The starting design is an antibody Fv modelled against threonylcarbamoyl-AMP synthase from Thiomicrospira. All structures and binding outcomes here come from computation, not experiment.

Target: MLPNLFAYPTEAVYGLGCDPLDESAVLAILKLKQRPVEKGLILVAADMTALAKFADVFNPQWSDRLLQAWSDTQRAVTWVVPKTQVCPVWISGQHNSVAVRVSHHPLVKQLAQTMPDGVMVSTSANPASLEPARSAAEVKHYFGEQLYCVAGELGGLAQPSEIWDAMSLSRLR

Starting Fv: VH: EVQLQQSGPELVQPGASVKISCKTSGYPFTELIIHWVKQSHGKSLEWIGGISGYSGSASYKQSFKDKATLTVDKSSSTAYMELNSLTSEDSAVYYCATNHLKYWGQGTLVTVSA VL: DILLTQSPAILSVSPGERVSFSCRASQSIRKDLHWFQQRINGSPRLLIEYASRLVSGIPSRFSGSGSGTDFTLTINSVESEDIADYYCQQDYDDKPTFGSGTKLEIK

Backbone model:
Amino acid sequence: MLPNLFAYPTEAVYGLGCDPLDESAVLAILKLKQRPVEKGLILVAADMTALAKFADVFNPQWSDRLLQAWSDTQRAVTWVVPKTQVCPVWISGQHNSVAVRVSHHPLVKQLAQTMPDGVMVSTSANPASLEPARSAAEVKHYFGEQLYCVAGELGGLAQPSEIWDAMSLSRLR
Amino acid sequence: EVQLQQSGPELVQPGASVKISCKTSGYPFTELIIHWVKQSHGKSLEWIGGISGYSGSASYKQSFKDKATLTVDKSSSTAYMELNSLTSEDSAVYYCATNHLKYWGQGTLVTVSA
Amino acid sequence: DILLTQSPAILSVSPGERVSFSCRASQSIRKDLHWFQQRINGSPRLLIEYASRLVSGIPSRFSGSGSGTDFTLTINSVESEDIADYYCQQDYDDKPTFGSGTKLEIK
């Protein structure tokens, strides 16, 4: 049985993940990172349809732009999008929006698709203000040997995802 | 309630090193990130870096990477910052603070005099 | 690094007056802006987190507002105990930076 929270390789760095509707798992991730719930978390999925449960991704004002960005396998792009009523406050933090991303990394897709709604929490595997982990050994150094770390390789991107606001089209990172 | 107690003031000569301590109580040390902040002449506050109480892993502002070394001793719930190769520009008050800069130590005055 | 510009450098007001402190960021930091008070010979004290959230134990005469690049700290009715330096601080990119501060003086 897969643990309720785990570390895994992504396109650039290791992440921490869980089912976004599992409040206790999300809060445990926030505690490991020493991250305030107010900052919010990223949701990742294998496709745009899965994200629609939590975020208004099919809005005509931005849906084509989101799809175009997520079709580019040379970029990892996160969009901040108005949230749905289903998106919990422990994901959106102090915002009326949620950060969402479609991933083409094979392992990330597979893990997201094992979640009940096809959507997985994604946040860098590091305590706040420290550098993101780039190996399983670094993950275990940060968080201890008992944290389950999914086997796999990084996807070869040098930097974590860009972050954009879908409504204002401004770059946030 | 987290309390941070710093070591006392230091008067040192140029070129020397100094090691400042920050002892924590009232919260599990292994769940803390200890940050260090410099307040130099006047009112400037400048983040130096942070260190995990659990792993001892540290991160530094680029300008301090060759100046400061952060360490922890879990058995005494104490974080340390060592400043090397001191110059007059290093004269300042140095603070330790917890996660999100919520709780602060009382500050340690370091004076570098020729 | 994200630069925070505070203005003015000094505010001089009478007791009971309303006063506002300005902080501008060099790029959007959404609401990841925090306000600190530092009395003479004291350590910084967190007043407001995430632009507008009053920290438990801080008097209700303090409030904060803003998002993006422009932020304001307000004291509705200044008291003598409010004599201090005030700093804004951001951690949007997990690399904390501070403004240069505004000194509040009471006439």

Numbering is sequential along each chain. H: and L: mark the heavy and light chains, and unprefixed residues are the target's.

The heavy chain sits against Q34, P36, S129, L130 and the H141–G144 stretch. The light chain surrounds K39, forms salt bridges with it and E38, and reaches Q94, H95, S97 and L172. Each trial is compared with the baseline, the best design so far.

## Trial 1: H:I33L

H:I33L is predicted to be beneficial. In CDR-H1, isoleucine packs against Q34, whereas leucine meets A128 and L130. Moving the branch one carbon outward probably helps it reach this nonpolar patch. The edit joins the baseline.

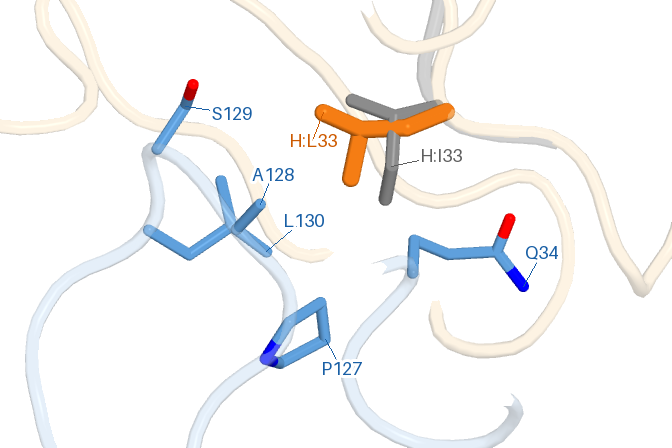
H:I33L near Q34, A128 and L130, with the old side chain gray, the new one orange and target residues blue. Each close-up shows one of several predicted models, with close polar atoms joined by dashes; only those that persist from model to model count as bonds in the text.

## Trial 2: H:H100L

H:H100L gives a large predicted loss. The CDR-H3 histidine rests on P36 and hydrogen bonds to the Q34 backbone. Leucine keeps the packing but has no polar group, so the missing bond is the likely cost. Histidine stays.

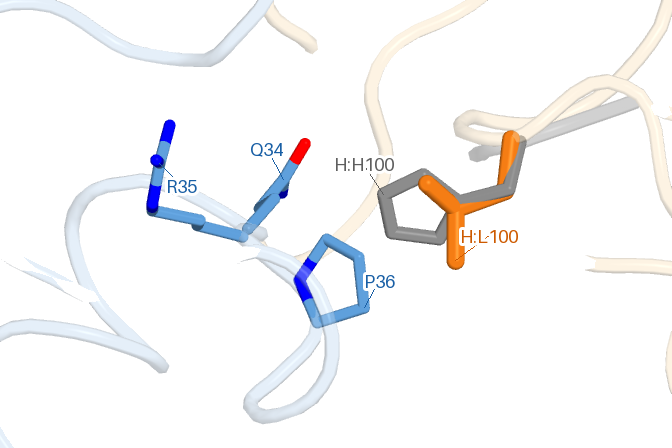
H:H100L beside Q34, R35 and P36.

## Trial 3: H:L33A+L:D91P

H:L33A+L:D91P is predicted to be strongly deleterious, and the complex can no longer be placed reliably. Alanine removes most of the side chain covering A128 and L130. In CDR-L3, proline removes the charge that pairs with K39 and may disturb a backbone hydrogen bond to it. Either could be responsible, and neither is kept.

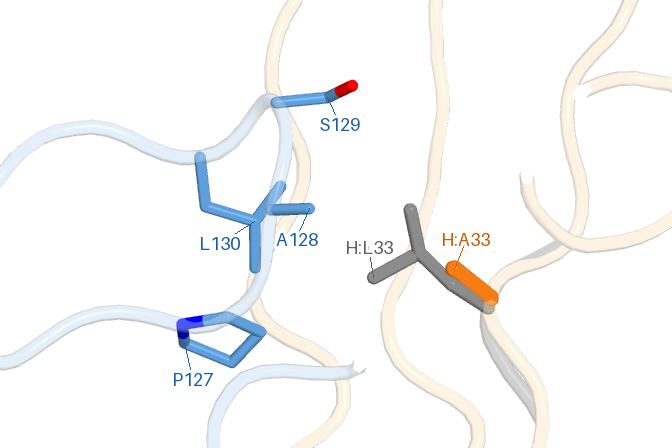
H:L33A near P127–L130, with the variant laid onto the earlier pose.

## Trial 4: H:Y54S+H:S57W+L:D94T

H:Y54S+H:S57W+L:D94T is predicted to weaken binding greatly, leaving no dependable pose. In the baseline, H:Y54 lies on Y142–G144, H:S57 hydrogen bonds to H141, and L:D94 pairs with K39. The edits remove a ring, add bulk and neutralize a charge all at once, so the cause is unresolved. All are dropped.

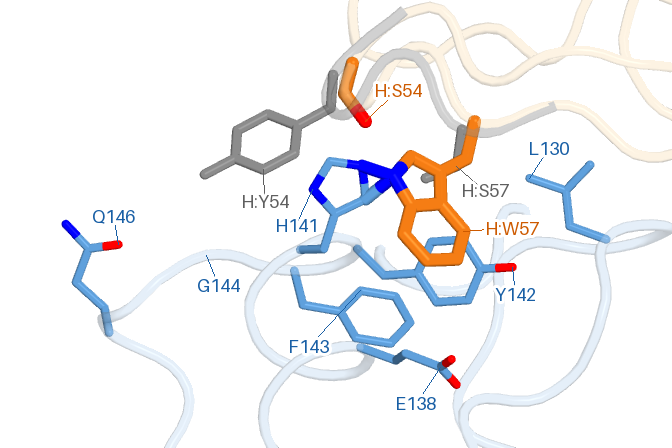
H:S57W and H:Y54S near H141, Y142, F143 and G144.

## Trial 5: L:R30N

The predicted effect of L:R30N is negative. The CDR-L1 arginine hydrogen bonds to H95 and S97 and packs against H95 and L172. Asparagine keeps only the H95 bond, probably because it is too short to span the site. Contacts from H:L33 to L130 and L:K31 to Q94 also go. Arginine is retained.

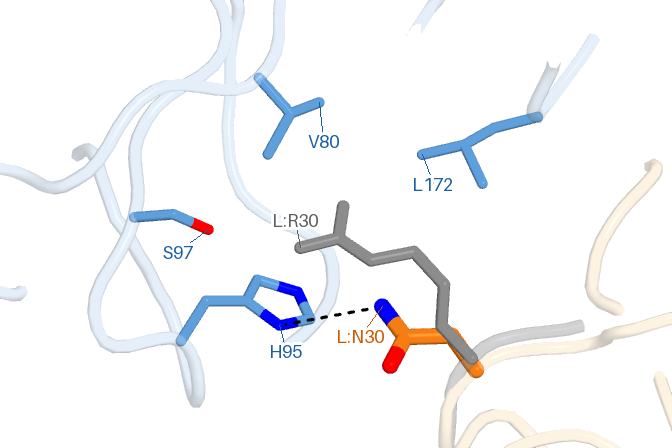
L:R30N among V80, H95, S97 and L172.

## Trial 6: H:S59T

H:S59T is predicted to be neutral. The CDR-H2 serine touches L130 and hydrogen bonds to the S129 backbone. Threonine packs against both but loses the bond, while H:L33 loses touch with L130. These changes may cancel, or each may matter little. The baseline is unchanged.

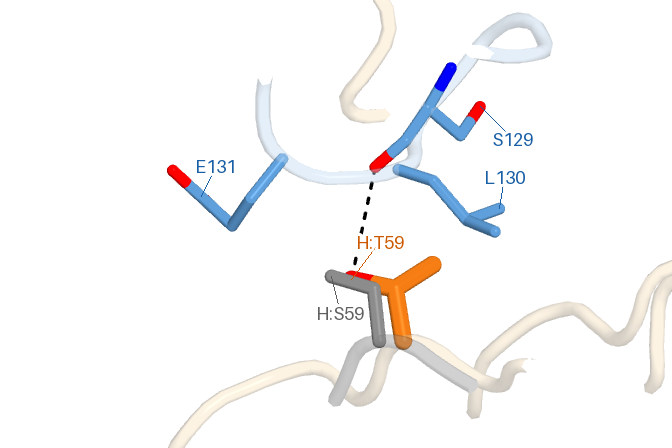
H:S59T beside S129, L130 and E131.

## Trial 7: H:Y54L+L:K31N+L:D94S

H:Y54L+L:K31N+L:D94S is predicted to bind much more weakly, with no trustworthy placement. The edits replace the ring on Y142–G144, shorten the lysine lying against Q94, and remove an acid paired with K39. As in trial 4, both H:Y54 and L:D94 change, so their roles remain entangled. Nothing carries forward.

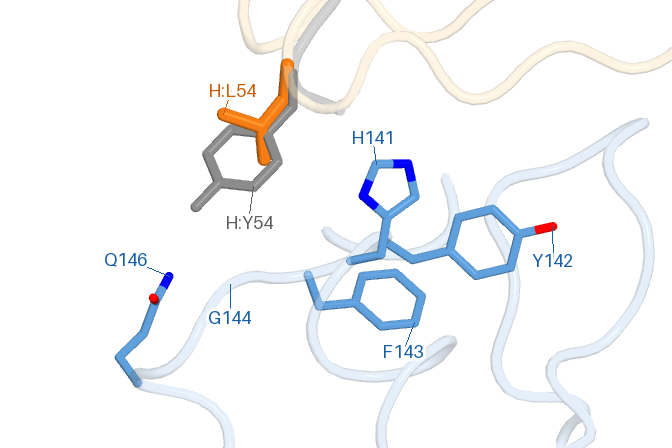
H:Y54L near H141–G144 and Q146, with the variant laid onto the earlier pose.

## Trial 8: H:G50V+H:N99I

H:G50V+H:N99I brings a predicted gain. Glycine in CDR-H2 only grazes L130, while valine packs against S129, plausibly filling a gap. Isoleucine in CDR-H3 gives up asparagine's hydrogen bond to Q34 and makes no persistent target contact. The H:L33 contact with L130 and the L:K31 contact with Q94 also lapse. Valine offers the more visible explanation, but neither edit is tested alone. Both enter the baseline.

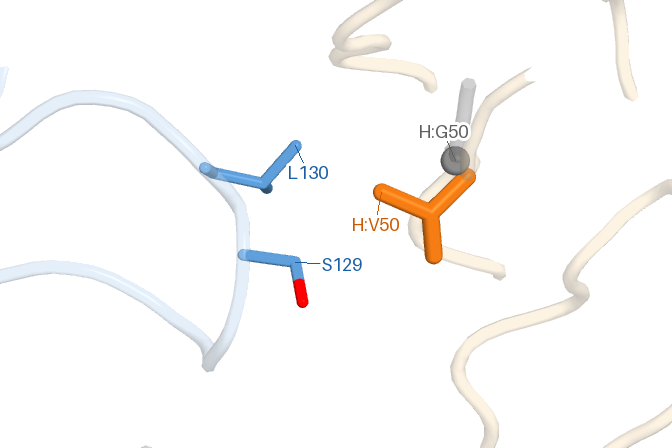
H:G50V next to S129 and L130.

## Trial 9: H:Y54R+L:Y92P+L:D94E

H:Y54R+L:Y92P+L:D94E is predicted to strengthen binding. Both tyrosines give up contacts. H:R54 only brushes Y142, losing the broad packing and a bond to the F143 backbone, and L:P92 loses the bond to the L172 backbone.

At L:94, the longer glutamate switches its salt bridge from K39 to R35, packs against K39, A128 and S129, and adds a hydrogen bond to the S129 backbone. New salt bridges join L:D32 to K39 and L:K95 to E131, while H:E31 loses its bridge to K31 and H:S59 its bond to S129.

The richer charge network probably outweighs the losses, though no single edit can be credited. Since tyrosine is dispensable at H:54 here, the lost L:94 acid becomes a stronger suspect in trials 4 and 7. All three edits are kept.

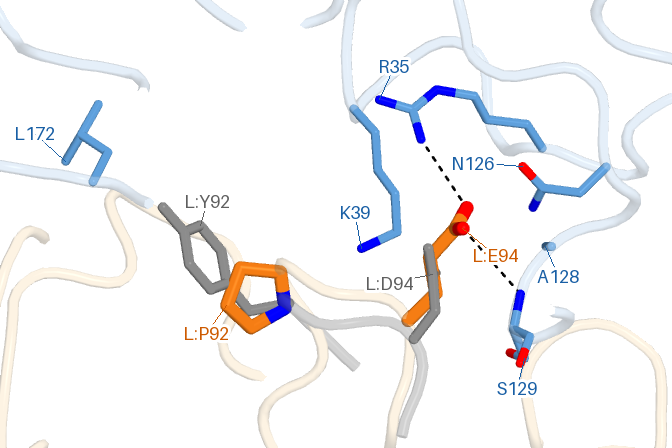
L:D94E and L:Y92P near R35, K39, A128, S129 and L172.

## Trial 10: H:S57F+L:K31H+L:D32L

For H:S57F+L:K31H+L:D32L, the predicted effect is strongly negative. Phenylalanine packs on H141 and Y142 but cannot keep serine's hydrogen bond, and leucine turns the K39 salt bridge into plain packing. L:H31 gains a bond to H95, and CDR-L3 gains contacts with A128 and S129. However, the bonds from L:R30 to S97 and L:D91 to K39 disappear. The new contacts apparently cannot replace the lost polar ones, and the set is discarded.

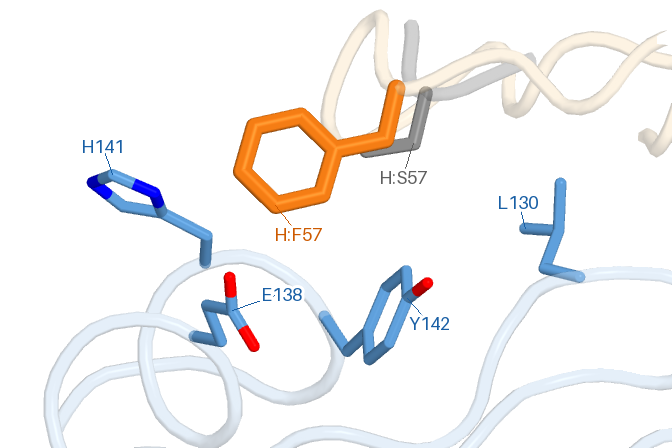
H:S57F near L130, E138, H141 and Y142.

## Trial 11: H:V50N+H:S55N+H:S57D

H:V50N+H:S55N+H:S57D produces a large predicted loss and a different pose. In the baseline, H:V50 covers S129 and L130, both serines contact H141, and H:S57 also touches Y142. None of the replacements holds a stable target contact. Larger polar groups at the serine positions may fit poorly, as may an amide against L130, but the shifted pose obscures the cause. The baseline stands.

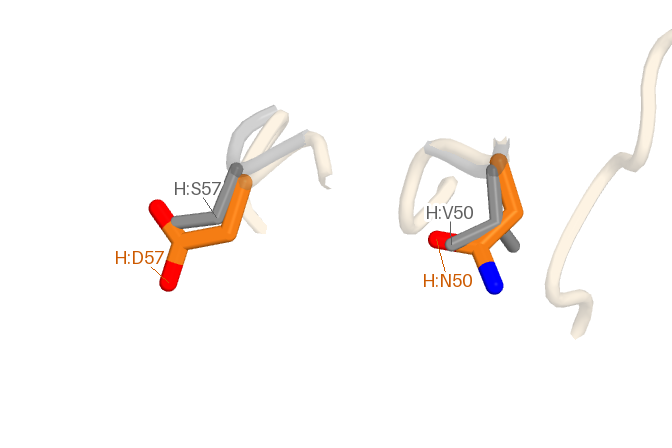
H:S57D and H:V50N, with the old binder laid onto the new pose and no target residue close enough to draw.

## Trial 12: L:Y50R

L:Y50R is predicted to be deleterious. The CDR-L2 tyrosine packs on E38 and Q94. Arginine still touches E38 and gains a backbone hydrogen bond to Q94, but it puts a positive charge beside K39. That repulsion, along with lost packing at L:R53 and L:E94, may outweigh new heavy-chain bonds to H141 and Q34. Tyrosine remains.

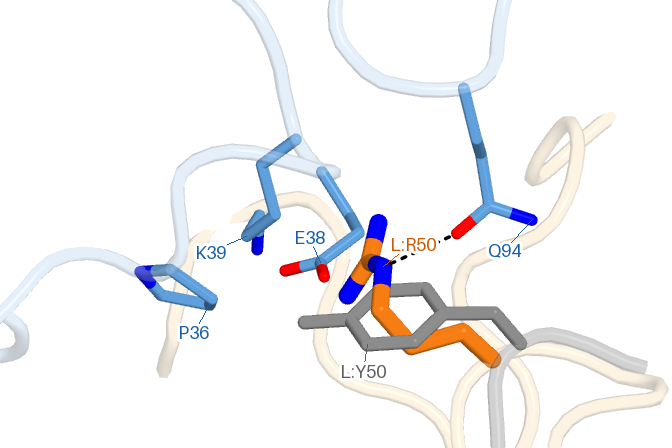
L:Y50R among P36, E38, K39 and Q94.

## Trial 13: H:V50L

H:V50L is predicted to weaken binding sharply. Leucine packs on S129 and L130 just as valine does. H:S59 regains its S129 bond, and L:E94 stops packing on K39. These small changes do not explain so large a drop, though the space may simply be too tight for leucine. Valine stays.

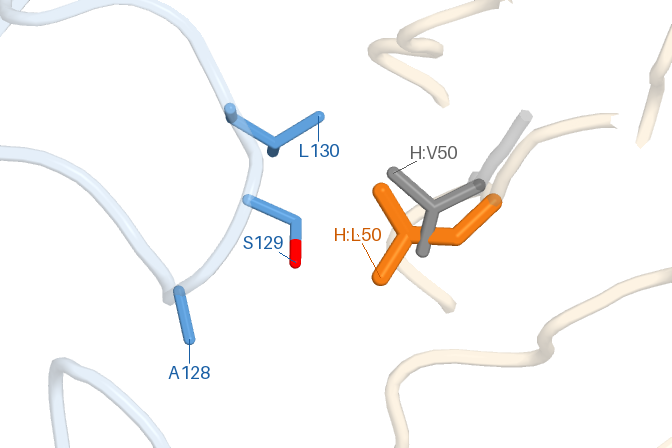
H:V50L against A128, S129 and L130.

## Trial 14: H:S59A

H:S59A leaves predicted binding about the same. Serine now only packs against L130, and alanine does likewise. Together with trial 6, this suggests the hydroxyl contributes little. The edit is not adopted.

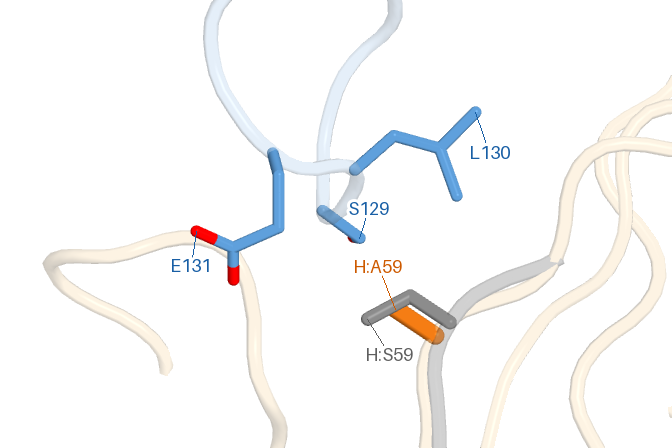
H:S59A beside S129, L130 and E131.

## Trial 15: L:R53H

L:R53H is predicted to be neutral. Histidine loses the CDR-L2 arginine's packing and salt bridge with E38, while L:K31 regains contact with Q94. The bridge may be worth little, as is common for solvent-exposed ion pairs. The baseline keeps arginine.

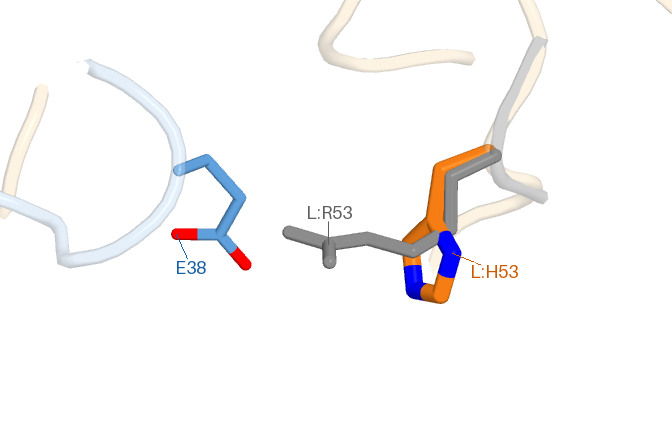
L:R53H near E38.

## What the predictions favor

The best design is the trial 9 baseline, carrying H:I33L+H:G50V+H:Y54R+H:N99I+L:Y92P+L:D94E. It has a confidently modelled interface and is predicted to bind much more tightly than the start.

Final Fv: VH: EVQLQQSGPELVQPGASVKISCKTSGYPFTELLIHWVKQSHGKSLEWIGVISGRSGSASYKQSFKDKATLTVDKSSSTAYMELNSLTSEDSAVYYCATIHLKYWGQGTLVTVSA VL: DILLTQSPAILSVSPGERVSFSCRASQSIRKDLHWFQQRINGSPRLLIEYASRLVSGIPSRFSGSGSGTDFTLTINSVESEDIADYYCQQDPDEKPTFGSGTKLEIK

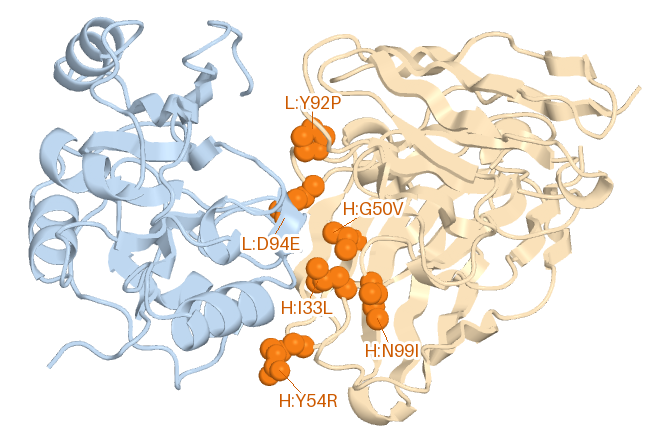
The final complex, with the target pale blue, the binder pale orange and side chains that differ from the start as orange spheres.

The predictions favor acids facing R35 and K39: glutamate at L:94 and aspartate at L:32 and L:91, although these positions are only ever changed alongside others. L:K95 adds a complementary charge for E131. Long, polar L:R30 suits H95 and S97, and uncharged L:Y50 suits the surface beside K39.

On the heavy chain, the P127–L130 loop favors carefully sized hydrophobes, leucine at H:33 and valine at H:50. Small serines at H:55 and H:57 fit against H141. Histidine is preferred to leucine at H:100 beside P36, though its Q34 bond is absent from the final model. H:59 tolerates serine, threonine or alanine, and L:53 can do without its salt bridge.

The changes to avoid are stripping acids from around K39, placing a positive charge at L:50, shortening L:R30 and enlarging H:V50. Larger residues at H:57 also look risky, though that evidence comes only from combined edits.